The target was a Fis family transcriptional regulator, or possibly one domain of it. Its binding site was a largely helical surface, with nonpolar side chains bordered by charged ones and a loop near the C-terminus.

Target sequence: MAGNKKPRKAYRPRAINPTVGIDVLERRTPMDIAQTTDLGIAYHVALDEMLKGRGTEEHWSTVVCALNITLVLTERGYGAGLIDVVKSALDGAVRTRDRARKFGKWGFDGDAMNYIRMSLELHDEQMRVTTKAVVLDALAEVHRRIDSGECFKEAA

The first template, an 85-residue minibinder: SKSYLDKDQSEAFLRYAREVVKFLFMDDIRERLLAAGGVTEEEASQYTPEEKAKVDADADEIIDVIKNNPDPTGEELDKLFNRSQ

Modelled complex:
Amino acid sequence: MAGNKKPRKAYRPRAINPTVGIDVLERRTPMDIAQTTDLGIAYHVALDEMLKGRGTEEHWSTVVCALNITLVLTERGYGAGLIDVVKSALDGAVRTRDRARKFGKWGFDGDAMNYIRMSLELHDEQMRVTTKAVVLDALAEVHRRIDSGECFKEAA
Amino acid sequence: SKSYLDKDQSEAFLRYAREVVKFLFMDDIRERLLAAGGVTEEEASQYTPEEKAKVDADADEIIDVIKNNPDPTGEELDKLFNRSQ
Repeated sequence: MAGNKKPRKAYRPRAINPTVGIDVLERRTPMDIAQTTDLGIAYHVALDEMLKGRGTEEHWSTVVCALNITLVLTERGYGAGLIDVVKSALDGAVRTRDRARKFGKWGFDGDAMNYIRMSLELHDEQMRVTTKAVVLDALAEVHRRIDSGECFKEAA
Repeated sequence: SKSYLDKDQSEAFLRYAREVVKFLFMDDIRERLLAAGGVTEEEASQYTPEEKAKVDADADEIIDVIKNNPDPTGEELDKLFNRSQ
């Protein structure tokens, strides 16, 4: 670069002020629409593959991870009137898991599919209106529930 | 307190959670890493792919800390940057 005396500053990985990390985690910012769109692509594509008969365990897992976050956010007042819809979606997801572990095919039944679509549409709206901190707290809560060792079982 | 995911699915949930944290914080983390080094957005826009990868590697370490402990202390984050890799 001729004509400019001062070179641009190179990145220095070890030049971090110790308090920078606290500020990152304490941000109470709304979700960015572009960010929520990119995340929504993951679970909506996974649902579409399940619908088209190409479902895999990974597709099921992506949808159900999103639905578990949806449940926690619904319990915490984000769309609280739809909690029975969300529970019905998750009950259907458990039926699919139990069936797939026996027979190897990852597909939602028709009732489950309807509740799951409604719940993921709710999740899209939840992510648009919440804050990053609330979503982080919901992730921690889902993980805590998994670690508790008690899991819903919906036999037949 | 019950879960619709069993313990066999804990790793899959943690992978999903990492992607959520990445979507939430990656740009903010990159901005703060650059600011801590005194790098402006204009200077960073001129980075080579190799230089951008160094920033991304540090950001990925922070994402992993957030994924594993969504409320880490400033000391834990400082440890990552002073003792990374």

Each mutant was built on and compared with the template, meaning the best design so far. All structures and changes in binding were computed, and none was checked by experiment.

## Mutant 1: S10K

The verdict on S10K was unchanged predicted binding. In the binder's first helix, Ser10 had only grazed target His143, Ile146 and Asp147. The longer lysine lay against the first two and formed a salt bridge with Asp147. Binder Lys7 lost its contact with that aspartate, which may have offset the gain.

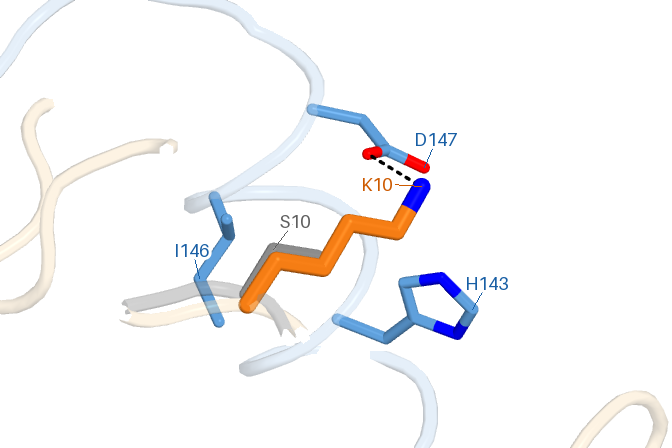
S10K beside target His143, Ile146 and Asp147, with the old side chain gray, the new one orange and target residues blue. Each close-up shows one of several predicted models, with close polar atoms joined by dashes; the text counts only contacts that most of the models share.

## Mutant 2: D28N

Swapping in D28N left an equally good binder in the prediction. Removing this first-helix charge traded a salt bridge with target Lys132 for contact with target Glu26. New contacts from binder Ile66 and Pro70 possibly compensated.

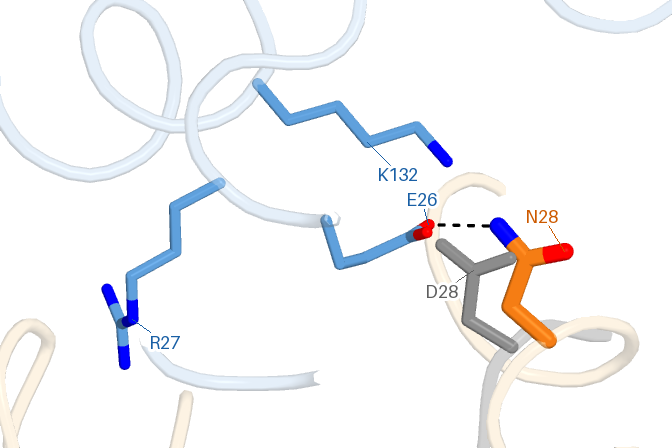
D28N with target Glu26, Arg27 and Lys132.

## Mutant 3: S3T+Y16M+Y47Q+L77I

S3T+Y16M+Y47Q+L77I on the binder sent predicted binding down against the template. Thr3 lost serine's backbone hydrogen bonds to target Glu150 and Phe152. Met16 kept target Thr62 and Cys65 but lost Ala66 and Ile69, which the broader tyrosine ring had covered. Gln47 gave up hydrogen bonds to the target backbone at Lys9 and Tyr11, while position 77 had little contact to lose. No single cause was isolated.

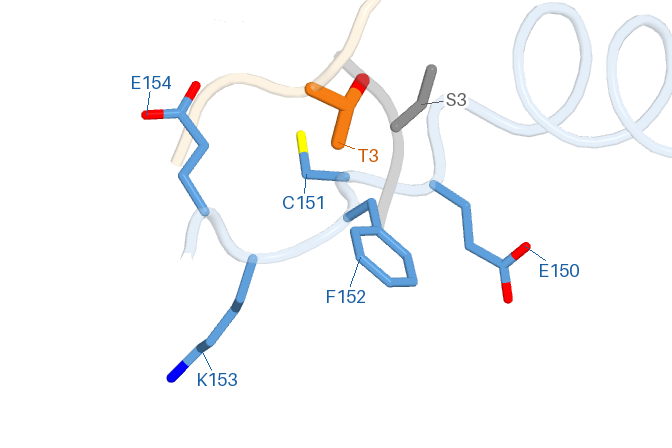
S3T near target Glu150, Cys151 and Phe152, with the old binder overlaid on the new pose.

## Mutant 4: A36I

With A36I, predicted affinity was neither raised nor lowered. Ala36, in the binder's first helix, had rested on target Ile16, whereas the bulkier isoleucine only brushed Arg14, Ala15 and Val20. The original contact probably contributed little.

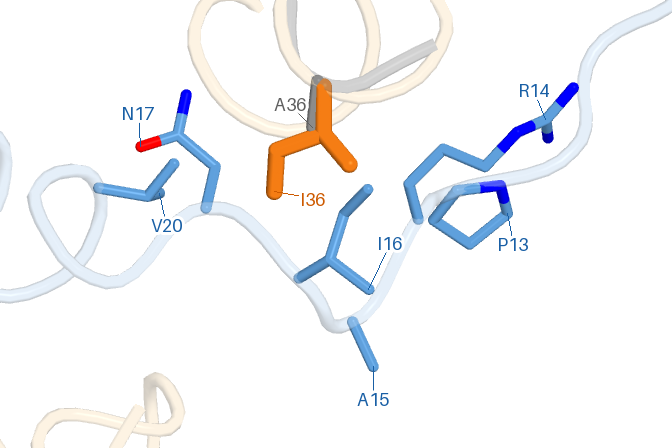
A36I near target Arg14, Ala15, Ile16 and Val20.

## Mutant 5: A17Q+R32M+D71A+F81Y

The thing to know about A17Q+R32M+D71A+F81Y was that it left modelled binding about where it had been. Gln17 still lay against target Leu139, and the uncharged Met32 kept target Val20 and Val24 while losing Asp23. Position 71 made no lasting contact either way. Tyr81 lost phenylalanine's contact with target Ile16, and binder Tyr16 lost target Ile69.

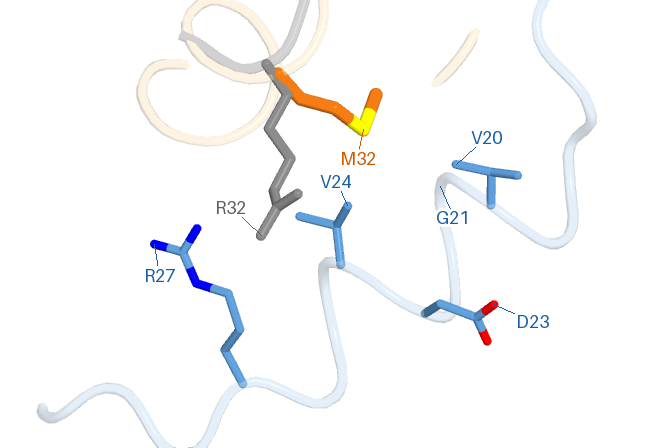
R32M with target Val20, Asp23 and Val24.

## Mutant 6: F81L

Under F81L, computed binding held steady. Both side chains touched target Ile16 from the binder's fourth helix, so that contact apparently needed no aromatic ring.

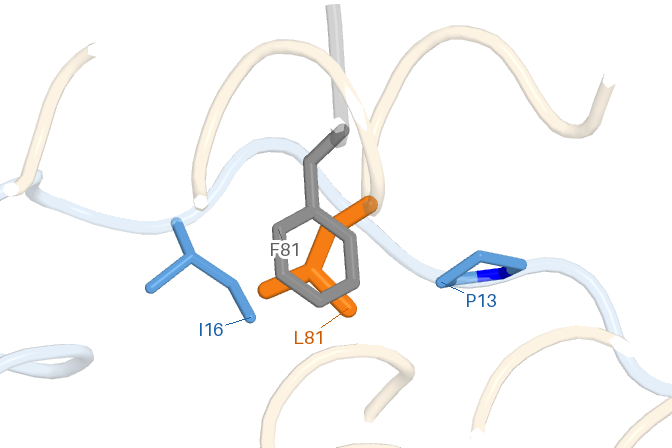
F81L with target Pro13 and Ile16.

## Mutant 7: R32K

The verdict on R32K was no real change in predicted binding. Lysine preserved arginine's positive charge and its contacts with target Val20, Asp23 and Val24, consistent with a conservative substitution in the first helix.

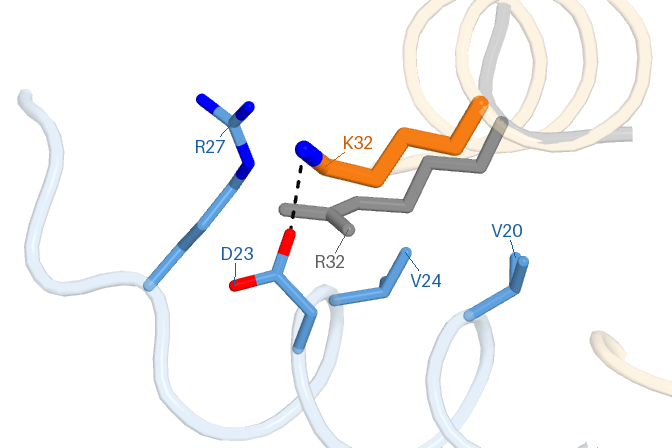
R32K with target Val20, Asp23, Val24 and Arg27.

## Mutant 8: K2L+S3T+S10K+F23A

Swapping in K2L+S3T+S10K+F23A gave a binder predicted to match the template. In the N-terminal loop, Leu2 exchanged target Glu150 for Cys151, and Thr3 again lost the backbone hydrogen bonds. Lys10 paired with target Asp147, while the small Ala23 kept target Leu39 but lost Gln35 and Asp38. Either these losses were cheap or the new contacts balanced them, which made S3T a less likely sole cause of the decline in mutant 3.

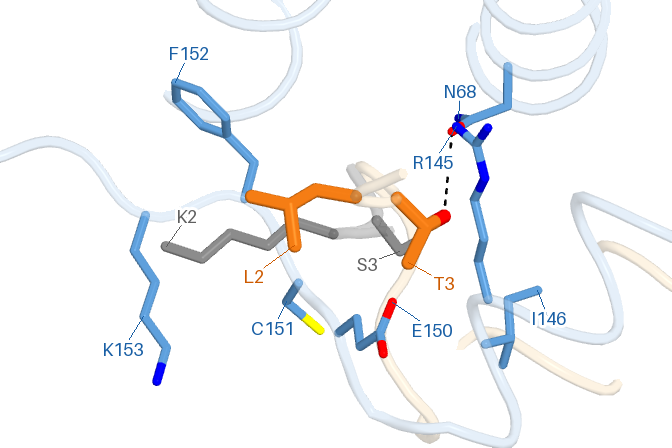
S3T and K2L with target Arg145, Glu150, Cys151 and Phe152.

## Mutant 9: D6Y+Y16T+A36H+V39Q

D6Y+Y16T+A36H+V39Q on the binder brought predicted binding far below the template's. The mutant could not be placed reliably on the target, so its contacts were unknown. Binder Asp6 had formed a salt bridge with target Arg101, and Tyr16 had covered target Thr62, Cys65, Ala66 and Ile69. Losing that charge and that ring were plausible causes, although the substitutions at the more lightly engaged Ala36 and Val39 could not be excluded.

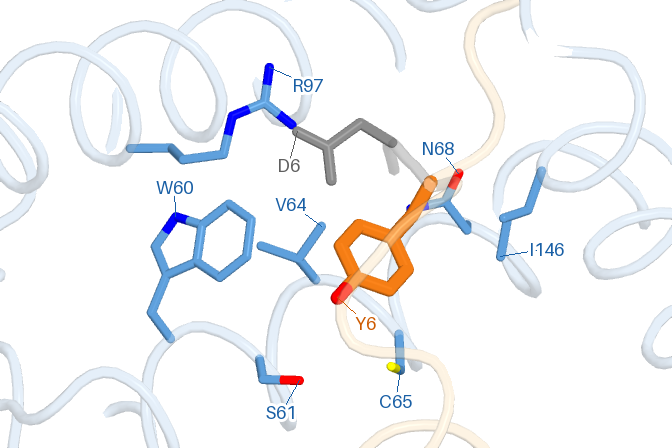
D6Y overlaid on the template's pose, near target Trp60, Val64, Arg97 and Ile146.

## Mutant 10: S10K+F23L+D28N+P72V

With S10K+F23L+D28N+P72V, predicted affinity was raised, and all four substitutions passed into the new template. Lys10 formed its salt bridge with target Asp147, and Leu23 retained phenylalanine's contacts with target Gln35, Asp38 and Leu39. Asn28 left target Lys132 and hydrogen-bonded to Glu26. Val72 made a backbone hydrogen bond to target Arg27 from a loop position that had been unengaged.

Replacing proline frees the backbone and restores an amide hydrogen, which may have helped the loop engage. S10K and D28N had each been neutral alone, so the gain presumably involved F23L, P72V or the combination.

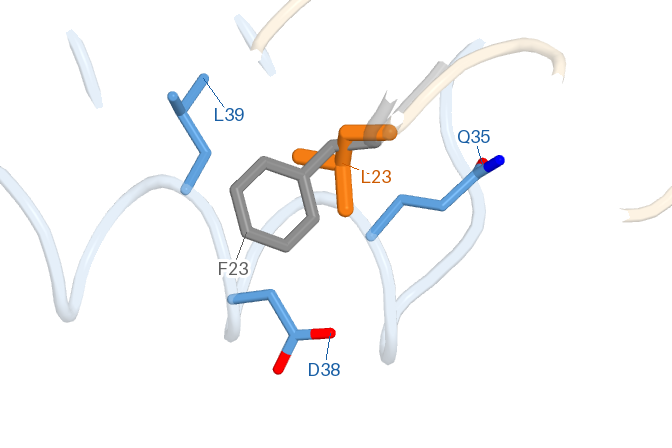
F23L with target Gln35, Asp38 and Leu39.

## Mutant 11: Q9D+F13V+R32H+L77W

The main finding for Q9D+F13V+R32H+L77W was that it greatly weakened the predicted interaction. Phe13, in the binder's first helix, had nestled among target Cys65, Ile69, Leu139, Val142, His143 and Ile146. Valine reached only Cys65 and Ile146, probably leaving this mostly nonpolar pocket underfilled. Asp9 gained salt bridges with target Arg97 and Arg101, but these did not rescue the mutant. His32 moved from target Val20 and Gly21 to Ile22, and Trp77 found no stable partner.

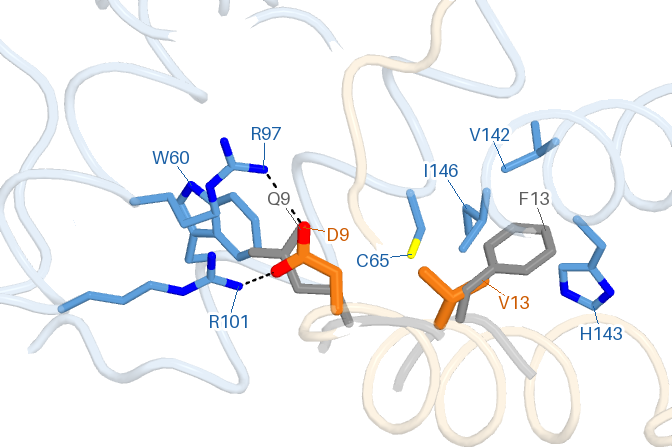
F13V and Q9D with target Trp60, Cys65, Arg97, Arg101 and Ile146.

## Mutant 12: L33K

Under L33K, computed binding improved greatly, and this mutant became the template. Leu33, in the first helix, had only skimmed target Tyr11, and lysine made no persistent contact, so local contacts did not explain the result.

The binder did shift on the target. Its Tyr4 gained a backbone hydrogen bond to target Arg97, Lys7 reached target Asp147, and Tyr16 reached target Thr62. Meanwhile, binder Asp6, Leu23 and Leu24 lost contacts with target Arg97, Asp38 and Gln35, respectively. A charged side chain at position 33 may have acted indirectly by favoring this seating.

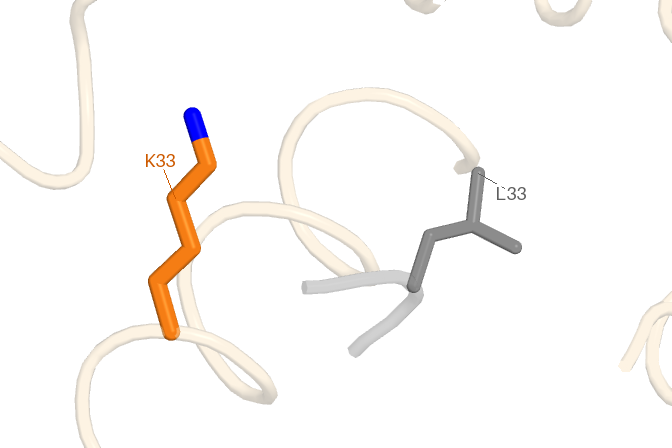
L33K with the old binder overlaid on the new pose and no target residue near enough to draw.

## Mutant 13: S3E+Y4P+D6Y+F13M

The verdict on S3E+Y4P+D6Y+F13M was reduced predicted binding. The pose moved, and Pro4 lacked tyrosine's contacts with target Leu71, Leu90, Val94 and Phe152, as well as its hydrogen bond to Asp91. Tyr6 surrendered the salt bridge with target Arg101. Glu3 took that over but lost serine's backbone pairing with the target loop. Met13 retained the phenylalanine's partners except target Leu139. Disruption of the binder's N-terminal loop seemed a likely cause, though it was not tested separately.

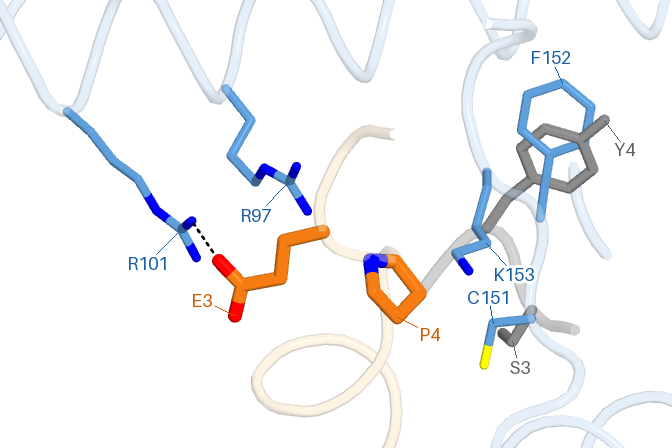
Y4P and S3E near target Arg97, Arg101, Phe152 and Lys153, with the old binder overlaid on the new pose.

## Mutant 14: K10R

Swapping in K10R left the binder's expected strength about the same, and Lys10 stayed. Arginine kept the contacts with target His143 and Ile146 and the salt bridge with Asp147, suggesting that either long, positive side chain suited the spot.

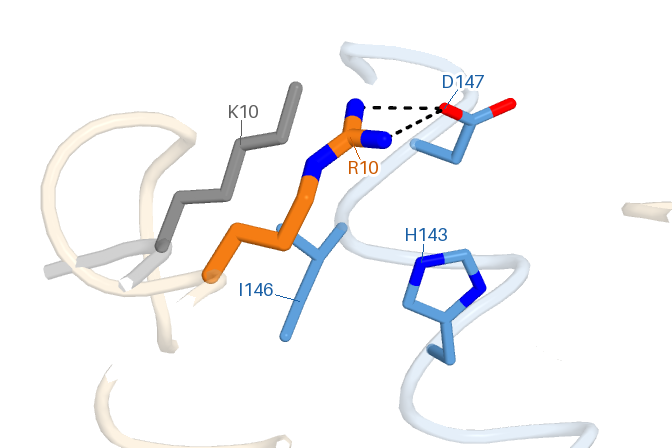
K10R with target His143, Ile146 and Asp147.

## Mutant 15: S3T+E19M+E31K+V72I

S3T+E19M+E31K+V72I on the binder left predicted binding flat. Thr3 once more lost the backbone pairing, while Met19 reached target Ala42 from a previously idle position. Reversing the charge at position 31 replaced a salt bridge to target Lys132 with one to Asp32, and put a like charge near Lys132. Ile72 kept the backbone hydrogen bond to target Arg144. Gains and losses may have cancelled.

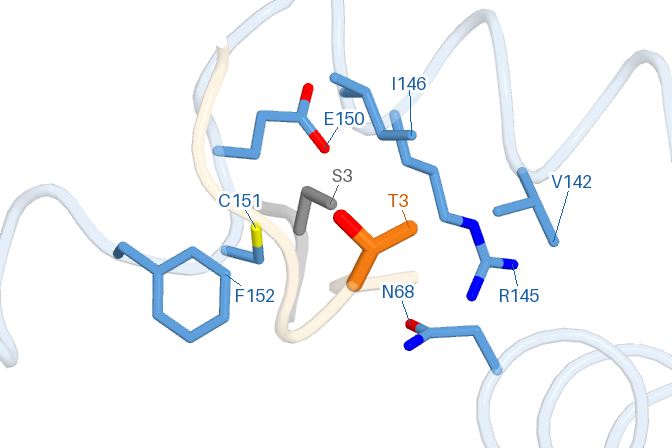
S3T with target Arg145, Glu150, Cys151 and Phe152.

## Mutant 16: L23F+Y47R+K67E+L77D

With L23F+Y47R+K67E+L77D, predicted affinity was lowered. In the template, fourth-helix Leu77 rested on target Leu136, a nonpolar contact that the charged aspartate did not keep. The binder shifted, and its Val72 and Gly74 lost backbone hydrogen bonds to target Arg144 and Asp137, while Asn28 lost its bond to target Lys132. Phe23 kept target Leu39 and added Gln35, and positions 47 and 67 had little or no contact either way. L77D was therefore the leading suspect, though only by inference.

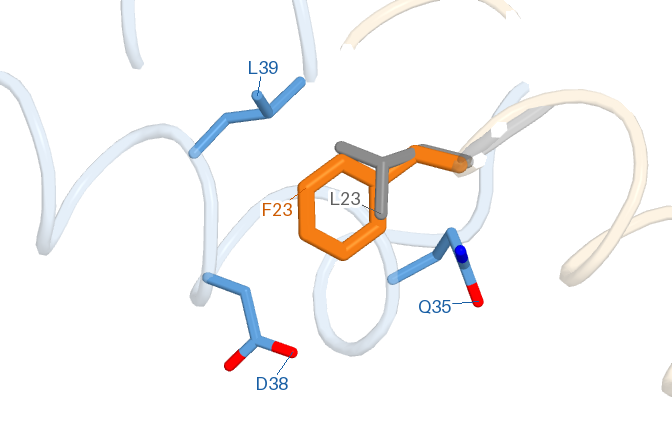
L23F near target Gln35, Asp38 and Leu39, with the old binder overlaid on the new pose.

## What the predictions favored

The best design was mutant 12, which carried S10K+F23L+D28N+L33K+P72V. It had a confidently modelled interface and was predicted to bind far better than the starting design.

Final sequence: SKSYLDKDQKEAFLRYAREVVKLLFMDNIRERKLAAGGVTEEEASQYTPEEKAKVDADADEIIDVIKNNPDVTGEELDKLFNRSQ

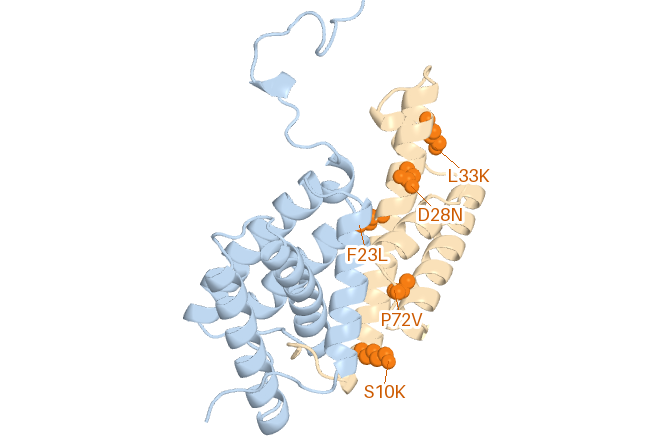
The whole final complex, with the target pale blue, the binder pale orange and side chains that differ from the start as orange spheres.

The predictions favored aromatic side chains at three binder positions: Tyr4 against target Leu71, Leu90 and Phe152, Phe13 in the pocket between target Cys65 and Ile146, and Tyr16 over target Thr62, Ala66 and Ile69. Every mutant that replaced one of them fared worse, although each also carried other substitutions. Nonpolar binder residues extended this surface, with Leu5 on target Trp60 and Val64, Leu23 on target Leu39, and Leu77 on target Leu136.

Around that core, the favored design placed an acid at binder position 6 beside target Arg101 and offered backbone hydrogen bonds around Val72 to target Arg144 and Asp137. Lysine or arginine at position 10 complemented target Asp147, although adding the charge alone brought no predicted gain. The one gain traced to a single substitution came from lysine in place of leucine at position 33, outside the direct interface. The predictions argued against combinations that shrank the aromatic anchors, rebuilt the N-terminal loop around positions 4 and 6, or put a charge where binder Leu77 met target Leu136.